How can an antibody grip a site where a loop rich in proline and glycine offers exposed backbone, while hydrophobic side chains and charges of both signs lie close by? This is the problem posed by the chaperone TorD from Ferrimonas balearica. All structures and binding outcomes here are computed, and none has been measured.

The target sequence is: MDEQEIREEVALAERRATLYWWFASMLCRELDSDQLNTLCSESGRVLLDALAEEPSLAPGCQKLRRALAGVQVLATPQLELAADYATAFLGDHLGSAPPYASVYVEPGGMMFQHPHQQMVQWLQQWQLAVSFDGNEPADHFAIMLDLMGNLVLKGVDSPEAQSAQSALLAEMLPPMRRWVTQCQRQPGFYAALAELLLAFVSLDQTLIEGEFSLAQ

The starting antibody Fv is: VH: QVQLVQSGAEVKKPGSSVKVSCKASGYTFDDYFIHWVRQAPGQGLEWMGIISPFSGRKYYNQRFKGRVTITADESTSTAYMELSSLRSEDTAVYYCARDWNRGPHFDYWGQGTLVTVSS VL: DIVMTQTPLSLSVTPGQPASISCRSSQSLLYRNGKTYLHWYLQKPGQSPQLLIYKVSNRFSGVPDRFSGSGSGTDFTLKISRVEAEDVGVYYCMQATHYPFTFGQGTKLEIK

Predicted starting complex, target first:
């Protein structure tokens, strides 16, 4: 394989990993003031414009911009986003959508079962530490996205890490589709973010499947 | 309004099997889990198992190991429980019950299906 | 399997008087997420069970406020502040913290 093909492969992996880690950072807790300011700045506009160049991502980008604009006209925008995060993700009611895979695929929505145990096994296998405390279920979508970013980079040099990407997507996407559907019961910034995230992960799965088909 | 409508009463011989249906309406079938619970005449409630209609994942009470099969058909919004190798002790009313995905509790129940096992 | 023990098994109450039903589990029902999956159901004569209280103390929609639940760990109580004629039936506690899910034996409530 020539040096140019290797450089292109690394650059693509770095772009994919950066996006997975960006979504993980946006989802792991409510946005702080610095994150909100960055997202509302010119750099945030450029990022969303670049994402929207992909037709499948454009609707989610548009909804996210509208939600940001709606929050910015309020008296305390960061506090409004914190309230949106809590209403969308932290409640124990039908209108909430907790961002854990087990809620959507494990019978009874019971945490710390198969989806969590699989994630613990993967984190150990890839020697990754999670900055969350030990009581957080490992199947939080932000943790799954963070793992995916790591597997994307490792996949450049590791066929095992490349195969692990497909395995993680297979565990993540089915519950994520249900999660995104339930997020729409609470329209707002985080519902728009979840929609954009699903569109991104779905697009990335299609590209990975296309690469495997061509390599065969 | 939420409804769970079960199939009618059945009389079965020992060693045969029974399949009870539970038709759901008034809600999005894939958003909730379905449990099966039985009650022998004059006795308490016994949990049999749970299915996620969306994922197909299941758990069974080990007391029924190998004899119970729980399935769901999303296209008809119907859950099924099949109990094989029937014994006289399996004579009971069989209930389906709905569970939402914020921790297991049964908010709506079917009307019950009497299964009588007699020689 | 987690054994759920209810006391009393039978209760005869004068209308307007309070009633209390105890439920004890053989192991703690506290789950790793800090929640306790202990529920109470009422089965009226000739009917399917119906949910009264979920996760120890939360009244289900439409349940009168004379019903309350309390407890933690292994010891739980359902209270009816003023028993009414429509409260007759069999009360079951159920745990859903540990597979398999298990019910208490039931407490039959009758009006004197």
């Amino acid at each position: 394989m020539d040096e140019q093909e290797i450089r292109e492969e690394v650059a693509l992996a770095e772009r994919r990993a950066t996006l997975y880690w960006w979504f993980a950072s946006m989802l792991c807790r409510e946005l702080d003031s610095d994150q909100l300011n960055t997202l509302c700045s010119e750099s945030g506009r450029v990022l969303l414009d670049a994402l929207a160049e992909e037709p499948s991502l454009a609707p989610g980008c548009q909804k996210l911009r509208r939600a940001l604009a709606g929050v910015q006209v309020l008296a305390t925008p960061q506090l409004e986003l914190a309230a949106d995060y809590a209403t969308a993700f932290l409640g124990d009611h039908l209108g909430s959508a907790p961002p854990y895979a087990s809620v959507y695929v494990e019978p009874g929505g019971m945490m710390f079962q198969h989806p969590h145990q699989q994630m613990v096994q993967w984190l150990q296998q890839w020697q990754l530490a999670v900055s969350f405390d030990g009581n957080e279920p490992a199947d939080h979508f932000a943790i799954m996205l963070d793992l995916m970013g790591n597997l994307v980079l490792k996949g450049v040099d590791s066929p095992e890490a490349q195969s692990a990407q497909s395995a993680l997507l297979a565990e993540m996407l089915p519950p994520m589709r249900r999660w995104v559907t339930q997020c729409q019961r609470q329209p707002g910034f985080y519902a728009a973010l979840a929609e954009l995230l699903l569109a991104f992960v779905s697009l990335d799965q299609t590209l990975i499947e296309g690469e495997f088909s061509l390599a065969q | 309004q939420v409804q769970l409508v079960q199939s009618g009463a059945e009389v079965k011989k020992p060693g045969s099997s029974v399949k009870v249906s539970c038709k759901a309406s008034g809600y999005t079938f894939d958003d909730y889990f379905i449990h099966w619970v039985r009650q022998a005449p004059g006795q308490g409630l016994e949990w049999m198992g749970i299915i996620s209609p969306f994922s197909g994942r299941k758990y069974y009470n080990q007391r029924f190991k190998g004899r119970v099969t729980i399935t769901a058909d999303e296209s008809t919004s119907t859950a099924y429980m099949e109990l094989s190798s029937l014994r006289s002790e399996d004579t009971a009313v069989y209930y389906c019950a709905r569970d939402w995905n914020r921790g297991p509790h049964f908010d709506y129940w079917g009307q019950g299906t009497l299964v009588t096992v007699s020689s | 399997d987690i054994v759920m023990t209810q006391t009393p098994l039978s209760l005869s109450v004068t209308p307007g008087q309070p009633a209390s039903i105890s439920c004890r589990s053989s192991q703690s029902l506290l789950y790793r997420n800090g929640k306790t999956y202990l529920h109470w159901y009422l089965q009226k004569p000739g009917q399917s069970p119906q949910l009264l209280i979920y996760k120890v103390s939360n009244r289900f929609s439409g349940v009168p406020d004379r019903f309350s639940g309390s407890g933690s760990g292994t010891d739980f109580t359902l209270k009816i502040s003023r028993v009414e004629a429509e409260d007759v039936g069999v009360y079951y506690c159920m745990q859903a913290t540990h597979y398999p899910f298990t019910f208490g034996q039931g407490t039959k409530l009758e009006i004197k």

Binder residues carry H: for the heavy chain or L: for the light chain, and target residues have no prefix. Numbering is sequential along each chain rather than by an antibody scheme. Each step makes one mutation in the template, the best design so far.

Does the binder attach to TorD better after L:N33S? No, it is predicted to attach less well. Serine shortens this polar side chain in CDR-L1, but neither version can be placed reliably on the target, so contacts cannot explain the loss. The start remains the template.

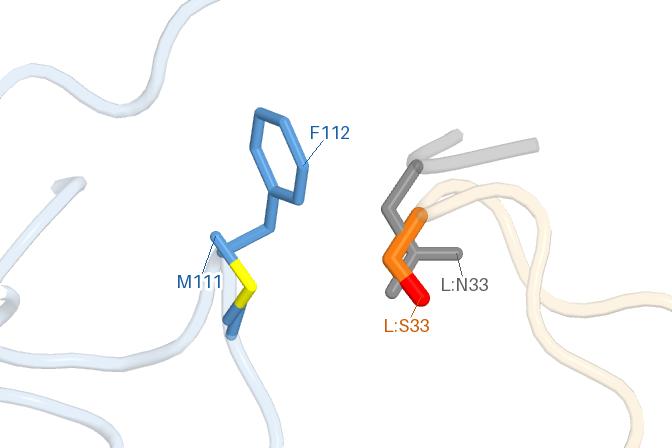
L:N33S is shown near target M111 and F112, with the old side chain gray, the new one orange and target residues blue. Each close-up shows one of several predicted models, with close polar atoms joined by dashes; a bond that most other predictions lack is treated as absent in the text.

Is binding tighter or looser after L:N33I? Looser, by prediction. Isoleucine replaces the amide with a branched hydrocarbon. The binding geometry is still uncertain and offers no explanation, and the mutation is dropped.

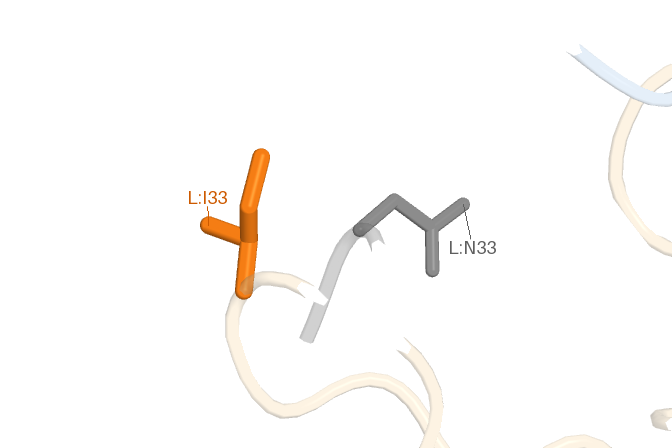
L:N33I is shown with the old binder laid onto the new pose and no target residue close enough to draw.

Which binds more tightly, the L:N33D variant or the template? The variant, by a large predicted margin. The complex now has a credible arrangement, in which L:D33 just grazes M111 and F112. Aspartate is nearly the shape of asparagine, so its charge may be what matters, perhaps by organizing a loop that also holds L:R32 and L:K35. Its faint target contacts do not account for the gain. L:N33D enters the template.

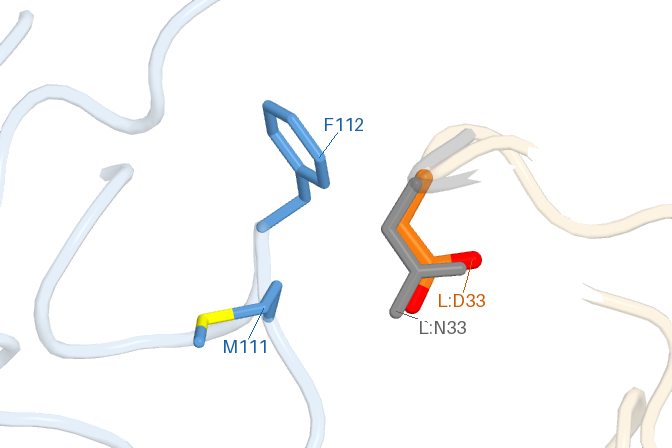
L:N33D is shown with target M111 and F112.

Does H:F54H improve binding? No, it makes predicted binding far worse. In the template, this CDR-H2 phenylalanine rests against V105, P174 and R178, whereas the histidine variant has no dependable placement. A smaller, more polar ring probably covers this partly hydrophobic patch poorly. H:F54 stays.

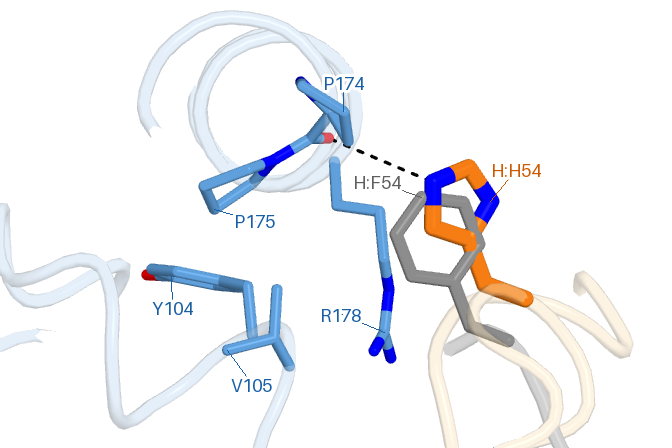
H:F54H is shown with target Y104, V105, P174, P175 and R178.

What does L:D33E do to affinity? Computed affinity falls sharply. The aspartate lies at the fringe of M111 and F112, and with glutamate the binding geometry becomes uncertain again. Negative charge alone is therefore not enough. Taken together, the variants here suggest that it must sit on a short side chain, and the template keeps L:D33.

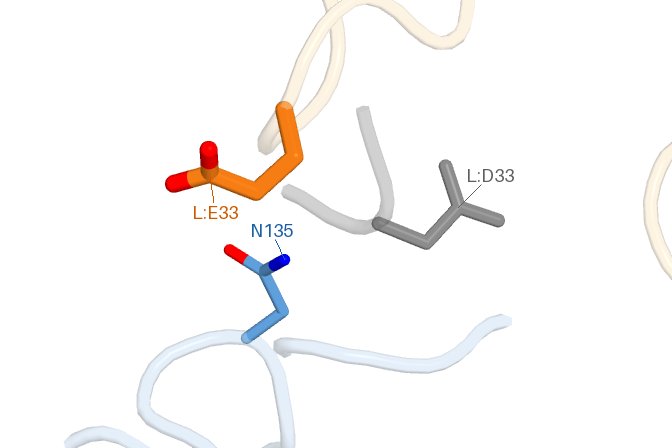
L:D33E is shown with target N135, the old binder laid onto the new pose.

Does the antibody hold its target better after H:F33L? No, its predicted hold is much weaker. The CDR-H1 ring lies along E106, P107 and G108, and the leucine variant cannot be docked with confidence. Leucine is also hydrophobic, but presumably cannot match a flat aromatic face against proline and bare backbone. The template is unchanged.

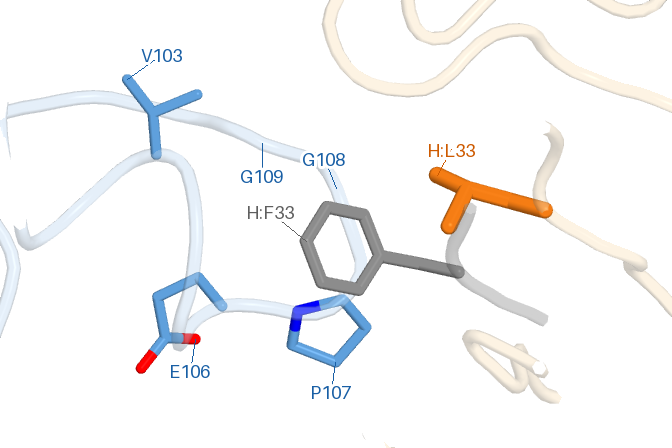
H:F33L is shown with target V103, E106, P107, G108 and G109.

Tighter or looser binding after H:Y59I? Far looser, as modelled. This CDR-H2 tyrosine hydrogen-bonds to E106 and presses against both E106 and P107. Isoleucine has neither the hydroxyl nor the reach of the ring, which may be why no convincing complex emerges. H:Y59 is retained.

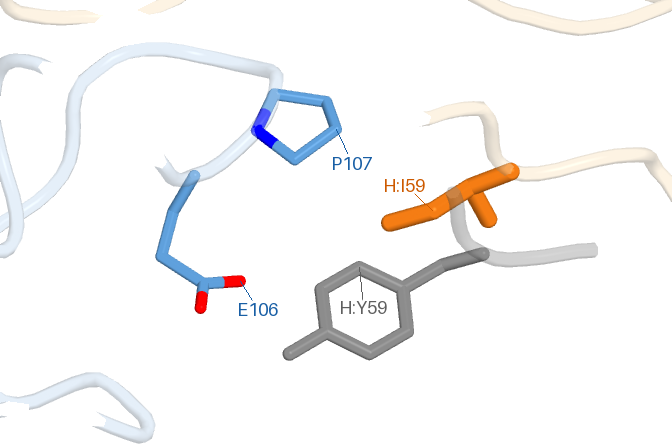
H:Y59I is shown with target E106 and P107.

Between the H:D99E variant and the template, which is the tighter binder? The template is predicted to be much tighter. H:D99, in CDR-H3, only brushes G108, yet glutamate leaves the binder's position unresolved. So slight a contact does not explain the result, though the extra methylene might disturb the shape of the antibody loop. Aspartate stays.

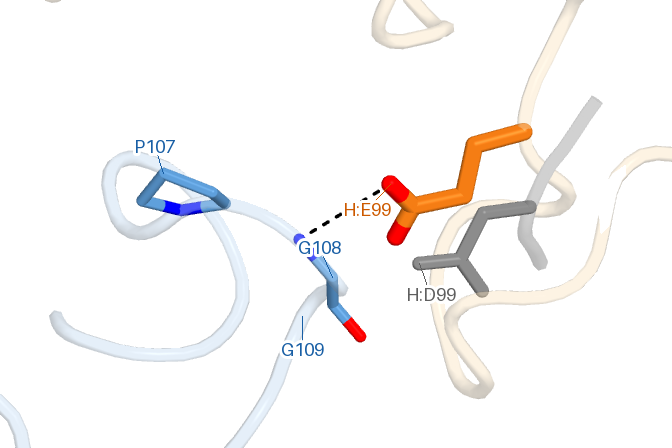
H:D99E is shown with target P107, G108 and G109.

Does H:F54Y improve binding? Yes, predicted binding improves greatly. Phenylalanine meets V105, P174 and R178, while tyrosine keeps the latter two and adds a hydrogen bond to the backbone of P174. Elsewhere, H:R102 loses its contact with D92. The likely benefit is a hydroxyl that reaches a backbone carbonyl while the six-membered ring is preserved, a combination histidine cannot offer. H:F54Y joins L:N33D in the template.

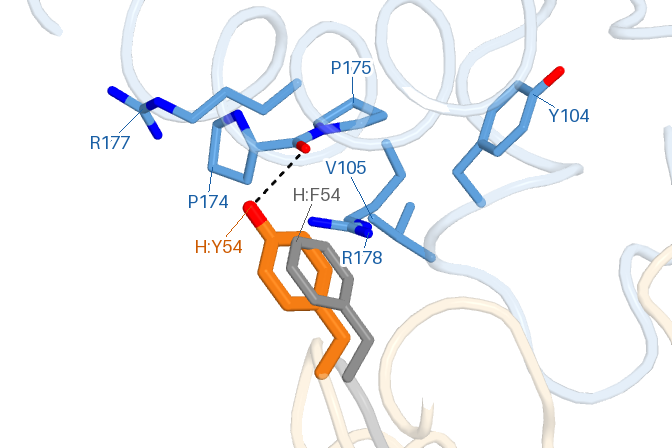
H:F54Y is shown with target Y104, V105, P174, P175, R177 and R178.

How does H:S55K affect affinity? Predicted affinity drops steeply. The CDR-H2 serine sits against V105 and hydrogen-bonds to its backbone, but the lysine variant has no trustworthy bound arrangement. A long, charged side chain probably cannot fit where a small hydroxyl approaches the main chain so closely. The mutation is set aside.

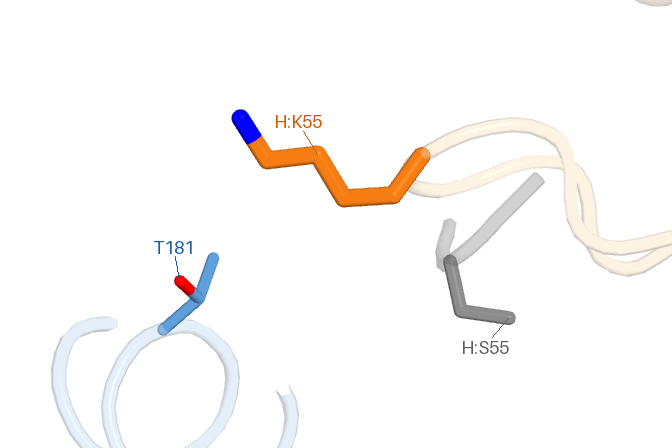
H:S55K is shown with target T181, the old binder laid onto the new pose.

Does the binder attach better after H:N101E? No, it is expected to attach far less well. The CDR-H3 asparagine contacts V103 and hydrogen-bonds to its backbone. Glutamate instead forms a hydrogen bond with Q182 and a salt bridge with R185, and the backbones of H:D30 and H:D31 gain hydrogen bonds to R178.

However, H:D31 loses its own salt bridge with R185 and its contact with Q182, H:F33 leaves G109, and H:R102 comes near the like charge of R185. The new bonds seem to cost more in rearrangement than they return, and the template keeps H:N101.

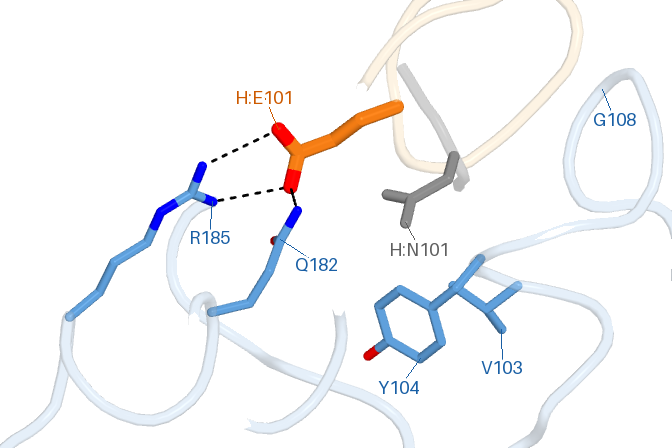
H:N101E is shown with target V103, Y104, G108, Q182 and R185.

Is binding tighter or looser with H:N101A? Looser, according to the prediction. Alanine gives up the hydrogen bond to V103 and only skims V103, G108 and G109, while H:D31 loses contact with Q182. There are gains too: H:R102 and L:Y99 hydrogen-bond to the backbones of H93 and P107 respectively, and L:Y31 meets M111. These apparently fail to repay the losses, so the template stands.

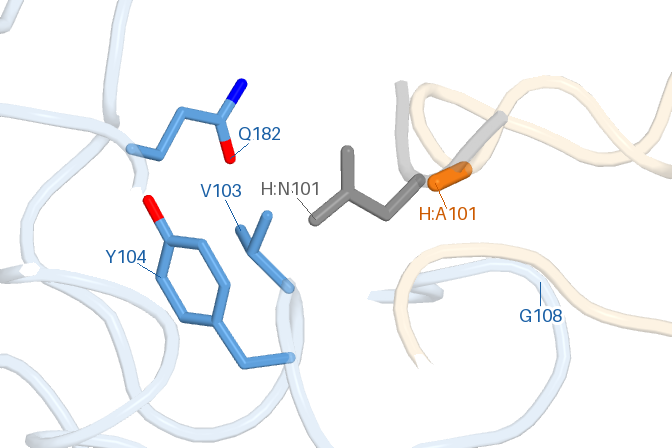
H:N101A is shown with target V103, Y104, G108 and Q182.

Which binds more tightly, the H:S52T variant or the template? The template, by a wide computed margin. This CDR-H2 serine makes only glancing contact with V105 and P107, and with threonine the complex is no longer well defined. The added methyl may crowd the target loop or neighbouring binder residues, though the contacts do not establish this. H:S52 stays.

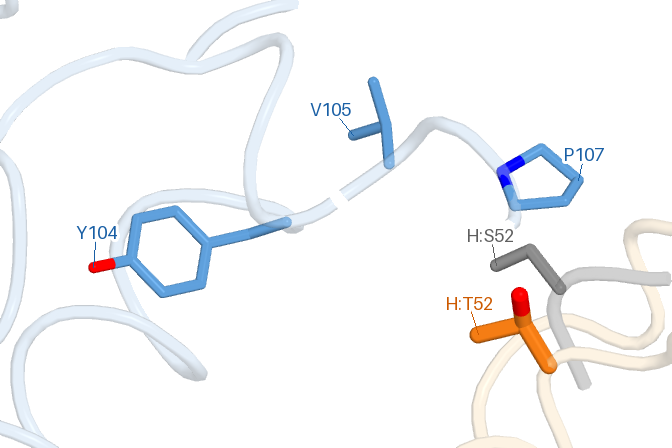
H:S52T is shown with target Y104, V105 and P107.

Does H:N101G improve binding? Yes, slightly, in the prediction. Glycine loses the asparagine's contact and hydrogen bond with V103 and lightly touches G108 and G109, while H:R102 now settles against V103. Since alanine fares worse than asparagine, smaller is not simply better. Glycine's backbone freedom may let the loop fit more closely. H:N101G is carried forward.

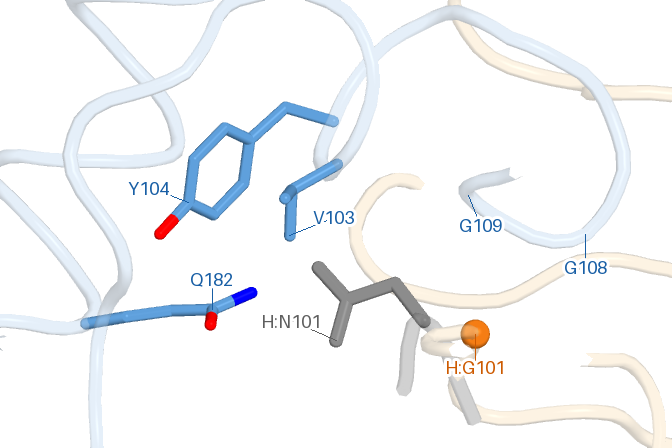
H:N101G is shown with target V103, Y104, G108, G109 and Q182.

The best design overall combines L:N33D, H:F54Y and H:N101G. It is predicted to bind far better than the start, with moderate confidence in the modelled interface.

Its sequence is: VH: QVQLVQSGAEVKKPGSSVKVSCKASGYTFDDYFIHWVRQAPGQGLEWMGIISPYSGRKYYNQRFKGRVTITADESTSTAYMELSSLRSEDTAVYYCARDWGRGPHFDYWGQGTLVTVSS VL: DIVMTQTPLSLSVTPGQPASISCRSSQSLLYRDGKTYLHWYLQKPGQSPQLLIYKVSNRFSGVPDRFSGSGSGTDFTLKISRVEAEDVGVYYCMQATHYPFTFGQGTKLEIK

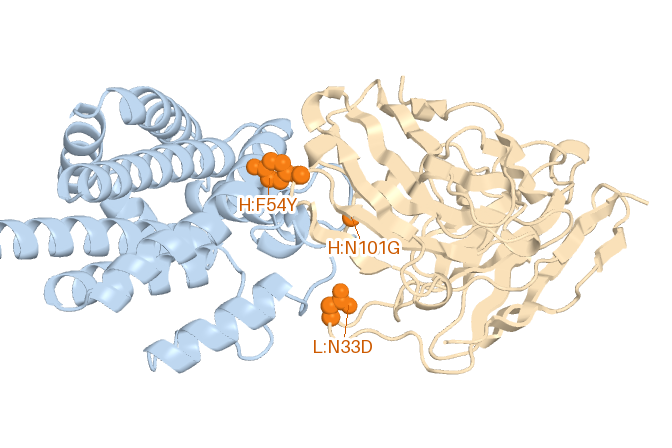
The whole final complex is shown with the target pale blue, the binder pale orange and the side chains that differ from the start as orange spheres.

What, then, does TorD want from a binder? The predictions favor aromatic side chains along the stretch from V105 to G109 and the helix beside it: H:F33 over the loop, H:Y59 bonded to E106, and H:Y54 reaching the backbone of P174. They favor serines at H:52 and H:55, glycine by a small margin at H:101, and aspartates at L:33 and H:99, although these two make little direct contact.

Positions not varied here complete the modelled interface. H:R102 and H:G103 bond backbone to backbone with G108, H:W100 covers H93 and L94, and H:P104, L:Y31 and L:Y37 gather around M110. Salt bridges join H:D31 to R178, H:R57 to E106, and both L:K35 and L:K55 to D92.

The predictions argue against swapping the tested aromatic rings for aliphatic or smaller polar groups, enlarging the two serines, or lengthening either tested aspartate to glutamate. They also caution against a new salt bridge that comes at the expense of established contacts.